The target was gamma-soluble NSF attachment protein, a helical protein involved in membrane trafficking. The sequence used, possibly just one domain, was: MAAQKINEGLEHLAKAEKYLKTGFLKWKPDYDSAASEYGKAAVAFKNAKQFEQAKDACLREAVAHENNRALFHAAKAYEQAGMMLKVSNTVSKWLWRYSELANS

The site lay along its helices and an adjoining loop, where aromatic and aliphatic side chains sat among charged ones. The starting design was an 87-residue helical minibinder: SDERIIRLVALAIALVRGVLRGASDDDINDVEKELESVSGGGSSFDALEKLLDRVRSSNPSDRRRLARRLFRILLRMIRELVDDDDD

The two are predicted to dock like this:
Amino acid sequence: MAAQKINEGLEHLAKAEKYLKTGFLKWKPDYDSAASEYGKAAVAFKNAKQFEQAKDACLREAVAHENNRALFHAAKAYEQAGMMLKVSNTVSKWLWRYSELANS
Amino acid sequence: SDERIIRLVALAIALVRGVLRGASDDDINDVEKELESVSGGGSSFDALEKLLDRVRSSNPSDRRRLARRLFRILLRMIRELVDDDDD
Repeated sequence: MAAQKINEGLEHLAKAEKYLKTGFLKWKPDYDSAASEYGKAAVAFKNAKQFEQAKDACLREAVAHENNRALFHAAKAYEQAGMMLKVSNTVSKWLWRYSELANS
Repeated sequence: SDERIIRLVALAIALVRGVLRGASDDDINDVEKELESVSGGGSSFDALEKLLDRVRSSNPSDRRRLARRLFRILLRMIRELVDDDDD
């Protein structure tokens, strides 16, 4: 169900932010784990058809990879963000047009 | 195809941001390989390759200027790919 998948996405975002926290015994953020959790959030939001949230999670994943000196993986995450925009724009535009035609 | 164009744009973003943020030569090399694969080579890629040689040998003070030139070449590559899809 969409609400369940949205909650899953939010839980993965929280885990990612936790991995980015630092303290006395953790001098560097865990960018690998954060990137993994952001990717899982993106999938959960995509499955819930929350494409704007999925795109934002992909962008956060890309930045985590950039901070981890993993430029190729950052590029892949940027590509996924672009795919979310393509799907969202196409679906929203198509549904809006049908909604207008049905009401007129 | 739209997927190739999206991939080329994504690689361009990653490369320009990477150069500005001090990406390693190995990171730049990885992205350059993917750019060759997506573009299929050609004169625009050859110009990109030569500019990346300058980036790898540059000091940090030149990075912004080189990144702007890199962005222009990458935009040309994207335009060429879009034009090929129209054919």

Nothing here was measured in an experiment; all structures and binding effects were computational predictions.

In the starting model, the binder's first helix ran from target K86, past Y78, to E66, while its second helix met target L71 and F72. Each variant was made from the best design so far, which I'll call the template.

We began with I13F, in the binder's first helix, which came out behind in the prediction. The isoleucine had rested against target Y78, and with phenylalanine the binder could not be placed reliably. A rigid ring may have been too bulky beside that tyrosine.

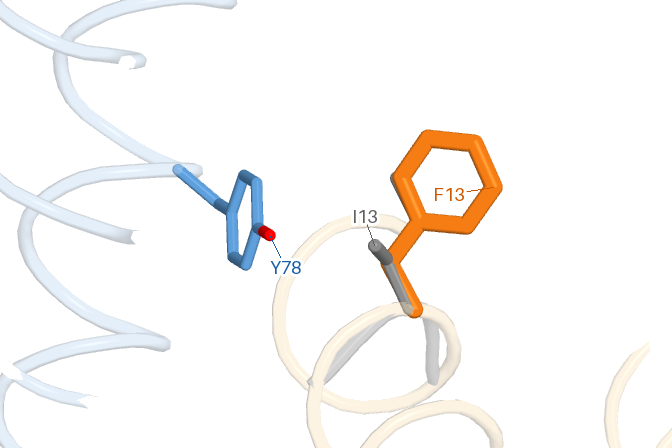
I13F is laid onto the earlier pose beside target Y78, with the old side chain in gray, the new one in orange and the target in blue. Here and below, any dashes link polar atoms that lie close in one sampled model; only those that persist from model to model count as bonds in the text.

R21A, at the end of that helix, also fell behind the template. The arginine had formed a salt bridge with target E66 and a hydrogen bond with N67. Alanine could supply neither, a plausible cause, although the variant's placement was too uncertain to inspect.

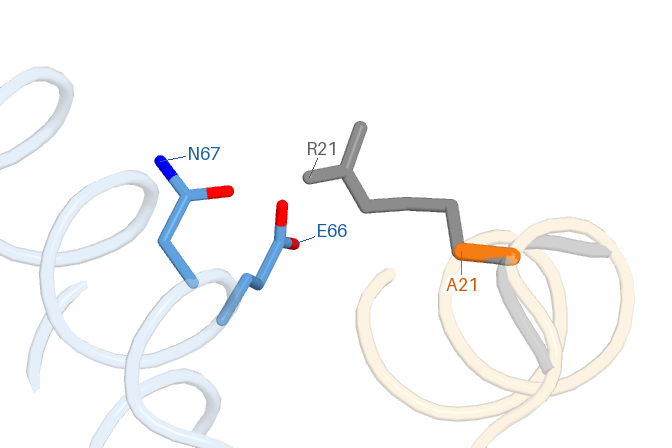
R21A is overlaid on the earlier pose with target E66 and N67.

With A14M, the prediction put the design far behind. This first-helix alanine had nestled among target L71, A75 and Y78. No dependable complex emerged with methionine, suggesting that a space suited to a methyl group could not take a long side chain.

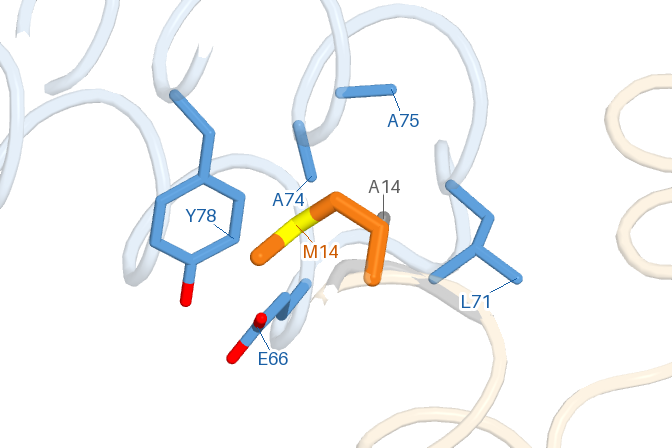
A14M is set onto the earlier pose among target L71, A75 and Y78.

G22S, in the loop after the first helix, came out far behind as well. The glycine's backbone had hydrogen-bonded to target R69, and the serine variant found no convincing arrangement. Glycine allows backbone angles that other residues resist, and the turn may have needed them.

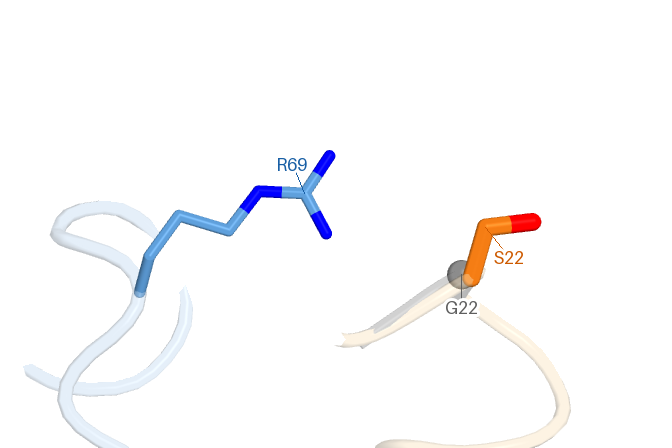
G22S is superimposed on the earlier pose near target R69.

Moving to the binder's fourth helix, F71R came out far ahead in the prediction and became the template. The phenylalanine had made no lasting contact with the target. Arginine lay against target A102 and hydrogen-bonded to its backbone, while its own backbone bonded to target Y98. Elsewhere, binder A12 and L75 gained contact with target Y98, and binder I13 with target L101. A flexible side chain with a polar tip apparently helped engage another stretch of the target.

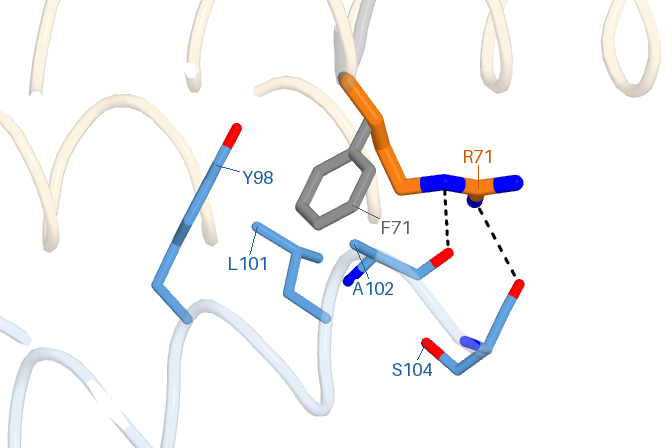
F71R is shown near target Y98, L101 and A102, with the old binder laid onto the new pose.

Against this new template, D27Y in the second helix landed far behind. The aspartate had touched target L71 and accepted a hydrogen bond from its backbone. Tyrosine left the binding mode unresolved; perhaps its ring could not fit so near the target's main chain.

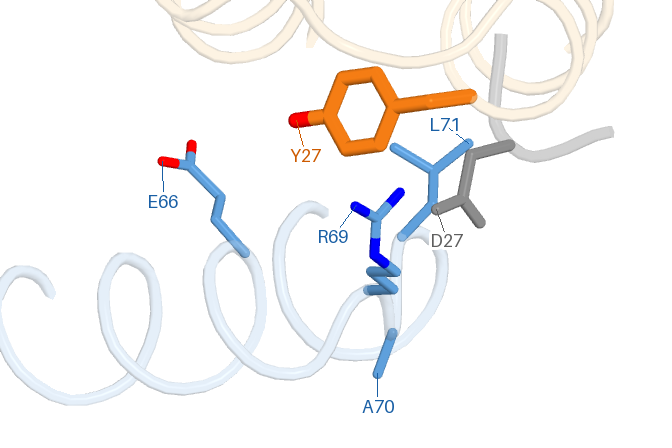
D27Y is shown with target E66, R69, A70 and L71.

Further along that helix, E34D came out behind. Glutamate had leaned on target F72, whereas aspartate held no consistent contact. The charge was unchanged, so the likely cost was the reach lost with one methylene group.

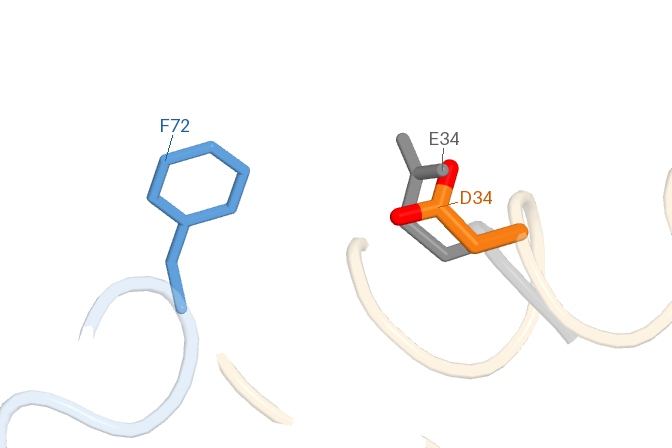
E34D appears beside target F72.

The pair E3L/R7G, early in the first helix, finished far behind in the prediction. Leucine kept the contact with target M83 but gave up the salt bridge to K86. Glycine only grazed target E79, where arginine had provided both packing and a salt bridge. Binder V9 and I78 also lost touch with target Y98. Lost charge pairing and a helix loosened by glycine were both plausible causes, but the two substitutions could not be judged separately.

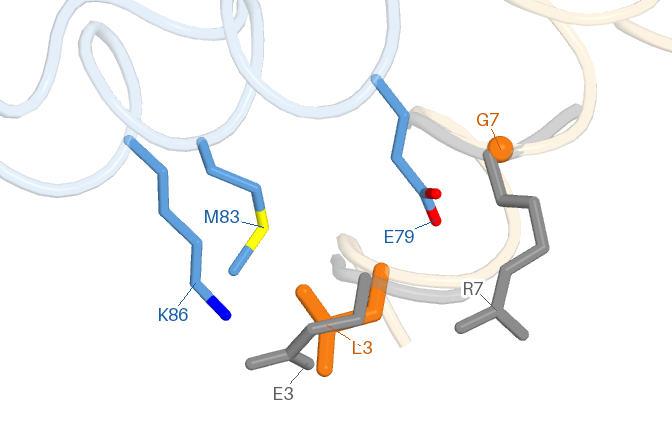
E3L/R7G is shown with target E79, M83 and K86.

Back at binder position 21, R21M came out behind the template. Methionine still lay against target E66, but without the salt bridge or the hydrogen bond to N67, and binder A14 lost contact with target L71. Taken with the alanine variant, this suggested that length could not replace arginine's charged tip.

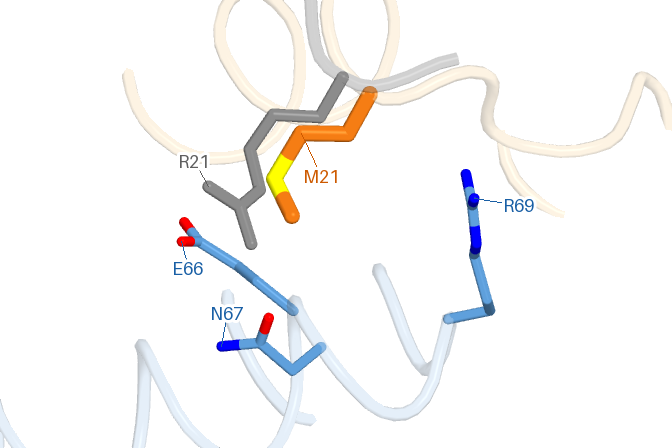
R21M appears near target E66, N67 and R69.

R71I, in the fourth helix, put the design far behind in the prediction. The arginine had engaged target Y98 and A102, and isoleucine gave no trustworthy model of the complex. Like the original phenylalanine, it was hydrophobic and had no side-chain hydrogen bond to offer, which may explain why both fared poorly.

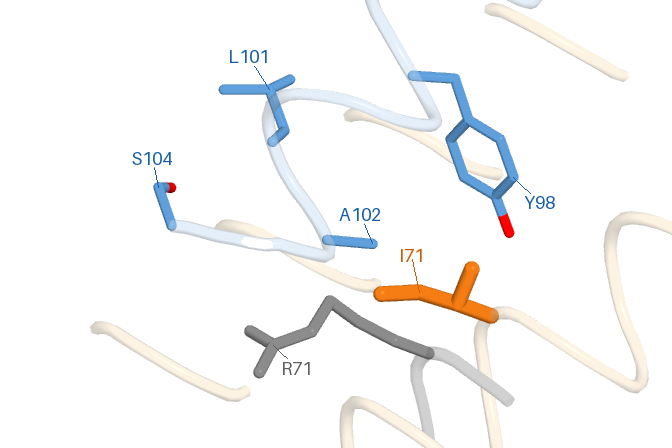
R71I is shown with target Y98, L101, A102 and S104.

Two first-helix substitutions, I6V/R17G, together came out far behind. Binder I6 had been surrounded by target E79, G82, M83, K86 and W94, while binder R17 had made a salt bridge to target E66 and a hydrogen bond to Y78. The variant could not be positioned with any certainty, and trimming either side chain might have been responsible.

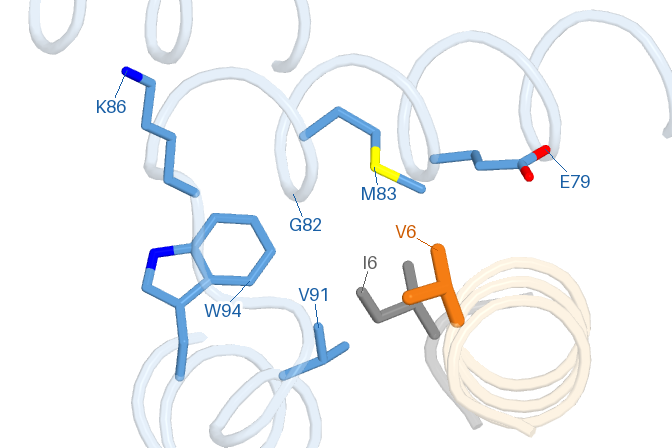
I6V is shown among target E79, G82, M83, K86 and W94.

L75F, in the fourth helix, came out about level, and the template kept its leucine. Both side chains rested on target Y98, although the hydrogen bond from the binder's backbone was no longer seen. This spot seemed to accept either an aliphatic or an aromatic group.

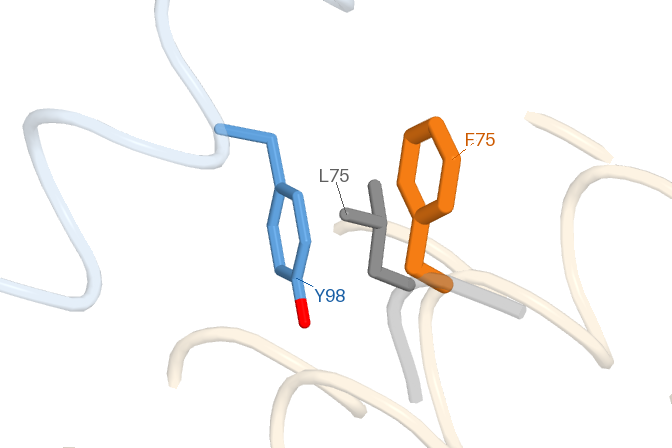
L75F appears beside target Y98.

The prediction placed I6P far behind. Where isoleucine had filled a broad patch, proline merely brushed target E79. Binder D2 also lost target K86, and binder E3 lost both its contact with M83 and its salt bridge to K86. Proline lacks the amide hydrogen used in helical bonding, so it probably distorted the start of the helix as well as removing packing.

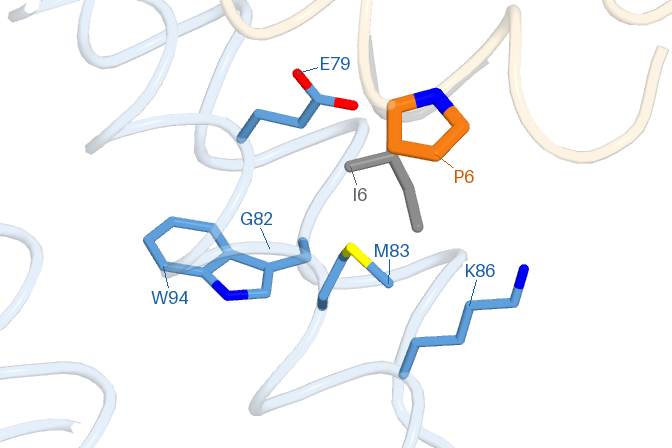
I6P is shown among target E79, G82, M83, K86 and W94.

R17Q, too, came out far behind. Glutamine stayed against target E66 but made neither the salt bridge nor the hydrogen bond to Y78. Binder A12, I13 and A14 lost contacts with target Y98, W94 and L71, respectively, and binder R7 drew near the like-charged target K76. New contacts from binder R21 to target E66 and R69 did not compensate. I would infer that R17 helped seat the whole helix.

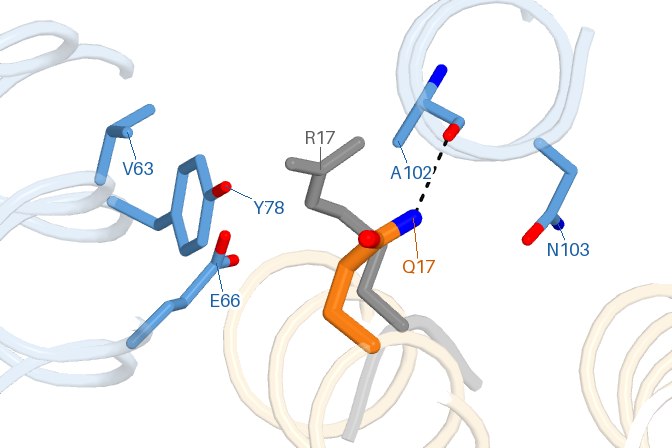
R17Q appears with target V63, E66 and Y78.

V9Q, also in the first helix, came out ahead in the prediction and joined F71R in the template. Valine had touched target W94 and Y98; glutamine instead lay along W96 and R97 and hydrogen-bonded to the backbone of K93. Binder A12 lost target Y98, binder I13 lost target W94, and binder R71 lost its hydrogen bond to target A102. The longer, polar side chain apparently offered enough to outweigh those losses.

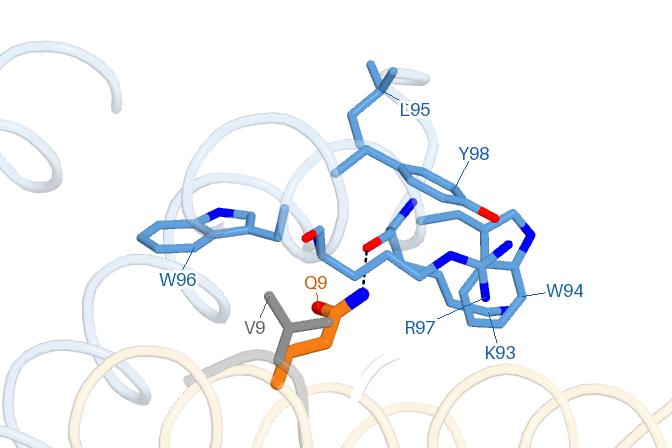
V9Q is shown with target K93, W94, W96, R97 and Y98.

A charge reversal in the second helix, E34K, fell behind the updated template. Lysine preserved the contact with target F72, yet the distant salt bridge between binder E3 and target K86 disappeared. The local contacts did not explain the result, and reaching F72 was evidently not enough.

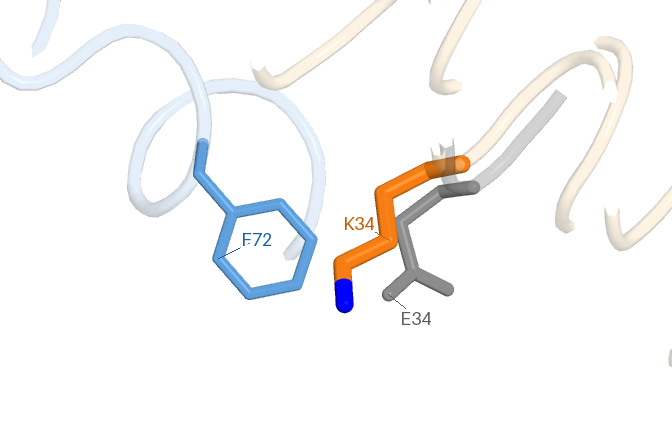
E34K appears beside target F72.

A10I left the design far behind in the prediction. In the middle of the first helix, alanine had sat against target Y78 and E79, and isoleucine produced no credible placement. As at binder position 14, extra bulk probably held the helix away from the target.

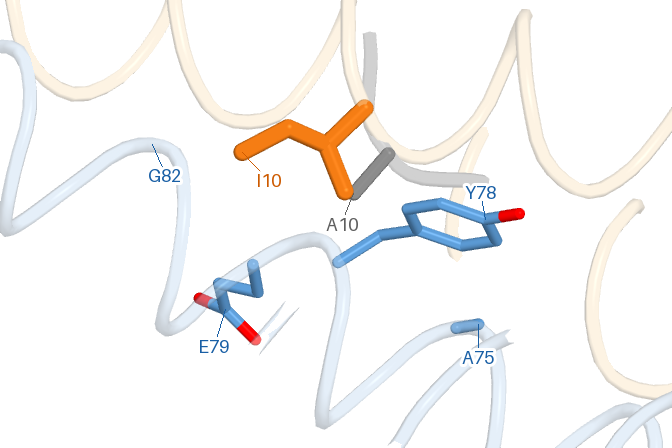
A10I is shown among target A75, Y78, E79 and G82.

L20S, late in the first helix, ran roughly even with the template and was not kept. Serine gave up leucine's contact with target S104, and binder R21 lost its hydrogen bond to target N67. Neither interaction therefore seemed essential.

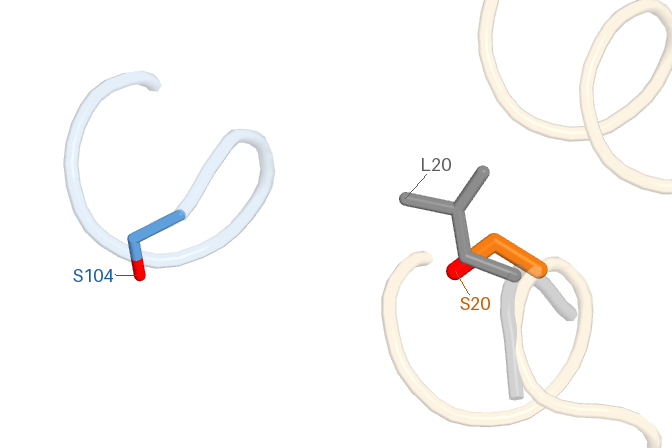
L20S appears near target S104.

S24D/D27Q, spanning the binder's loop and second helix, came out ahead in the prediction and was kept. Serine had had no stable partner, whereas the new aspartate formed a salt bridge with target R69. Glutamine retained the contact with target L71, lay against R69 and hydrogen-bonded to both its side chain and its backbone. Binder R17 shifted its packing from target E66 to Y78, and binder R71 settled against target A102. Fuller engagement of target R69 probably helped, though neither substitution could be credited alone.

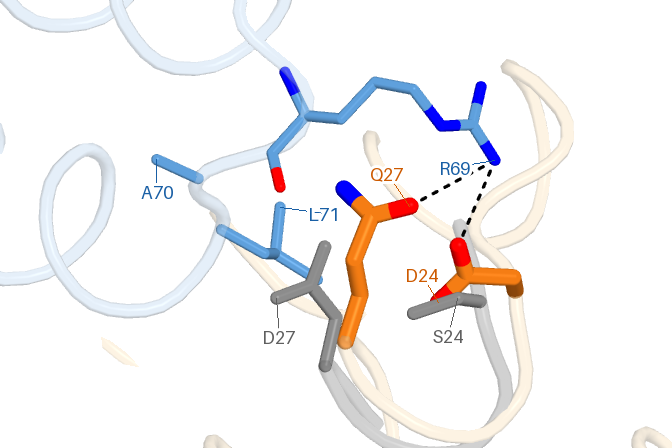
S24D/D27Q is shown with target R69, A70 and L71.

The best design overall thus carried V9Q/S24D/D27Q/F71R. It came out far ahead of the start in the prediction, with a confidently modelled interface, and its sequence was: SDERIIRLQALAIALVRGVLRGADDDQINDVEKELESVSGGGSSFDALEKLLDRVRSSNPSDRRRLARRLRRILLRMIRELVDDDDD

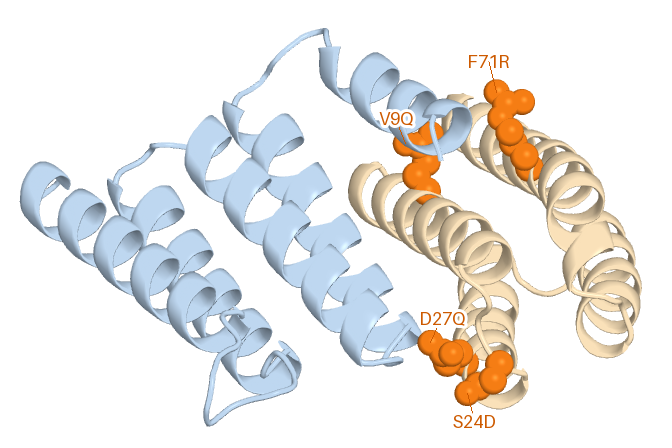
The whole final complex is shown with the target in pale blue, the binder in pale orange and the side chains changed from the start as orange spheres.

So what did this target want from a binder? The predictions favored a closely seated first helix, with isoleucine at binder position 6 against target G82 and M83, isoleucine at 13 against Y78, and small alanines at 10 and 14. They favored arginines at binder positions 17 and 21, both paired with target E66, and keeping the charged binder residues E3 and R7, which were tested only together.

Around that core, they favored polar side chains: binder Q9 against target R97, binder R71 against target L101 and A102, binder D24 and Q27 jointly around target R69, and binder E34 reaching target F72. Binder position 75 took either leucine or phenylalanine against target Y98, and position 20 tolerated serine.

The changes to avoid in the binder, by these predictions, were added bulk at 10, 13 or 14, proline at 6, serine in place of G22, tyrosine at 27, a hydrophobic residue at 71, a shorter or positive side chain at 34, and the loss of either arginine facing target E66.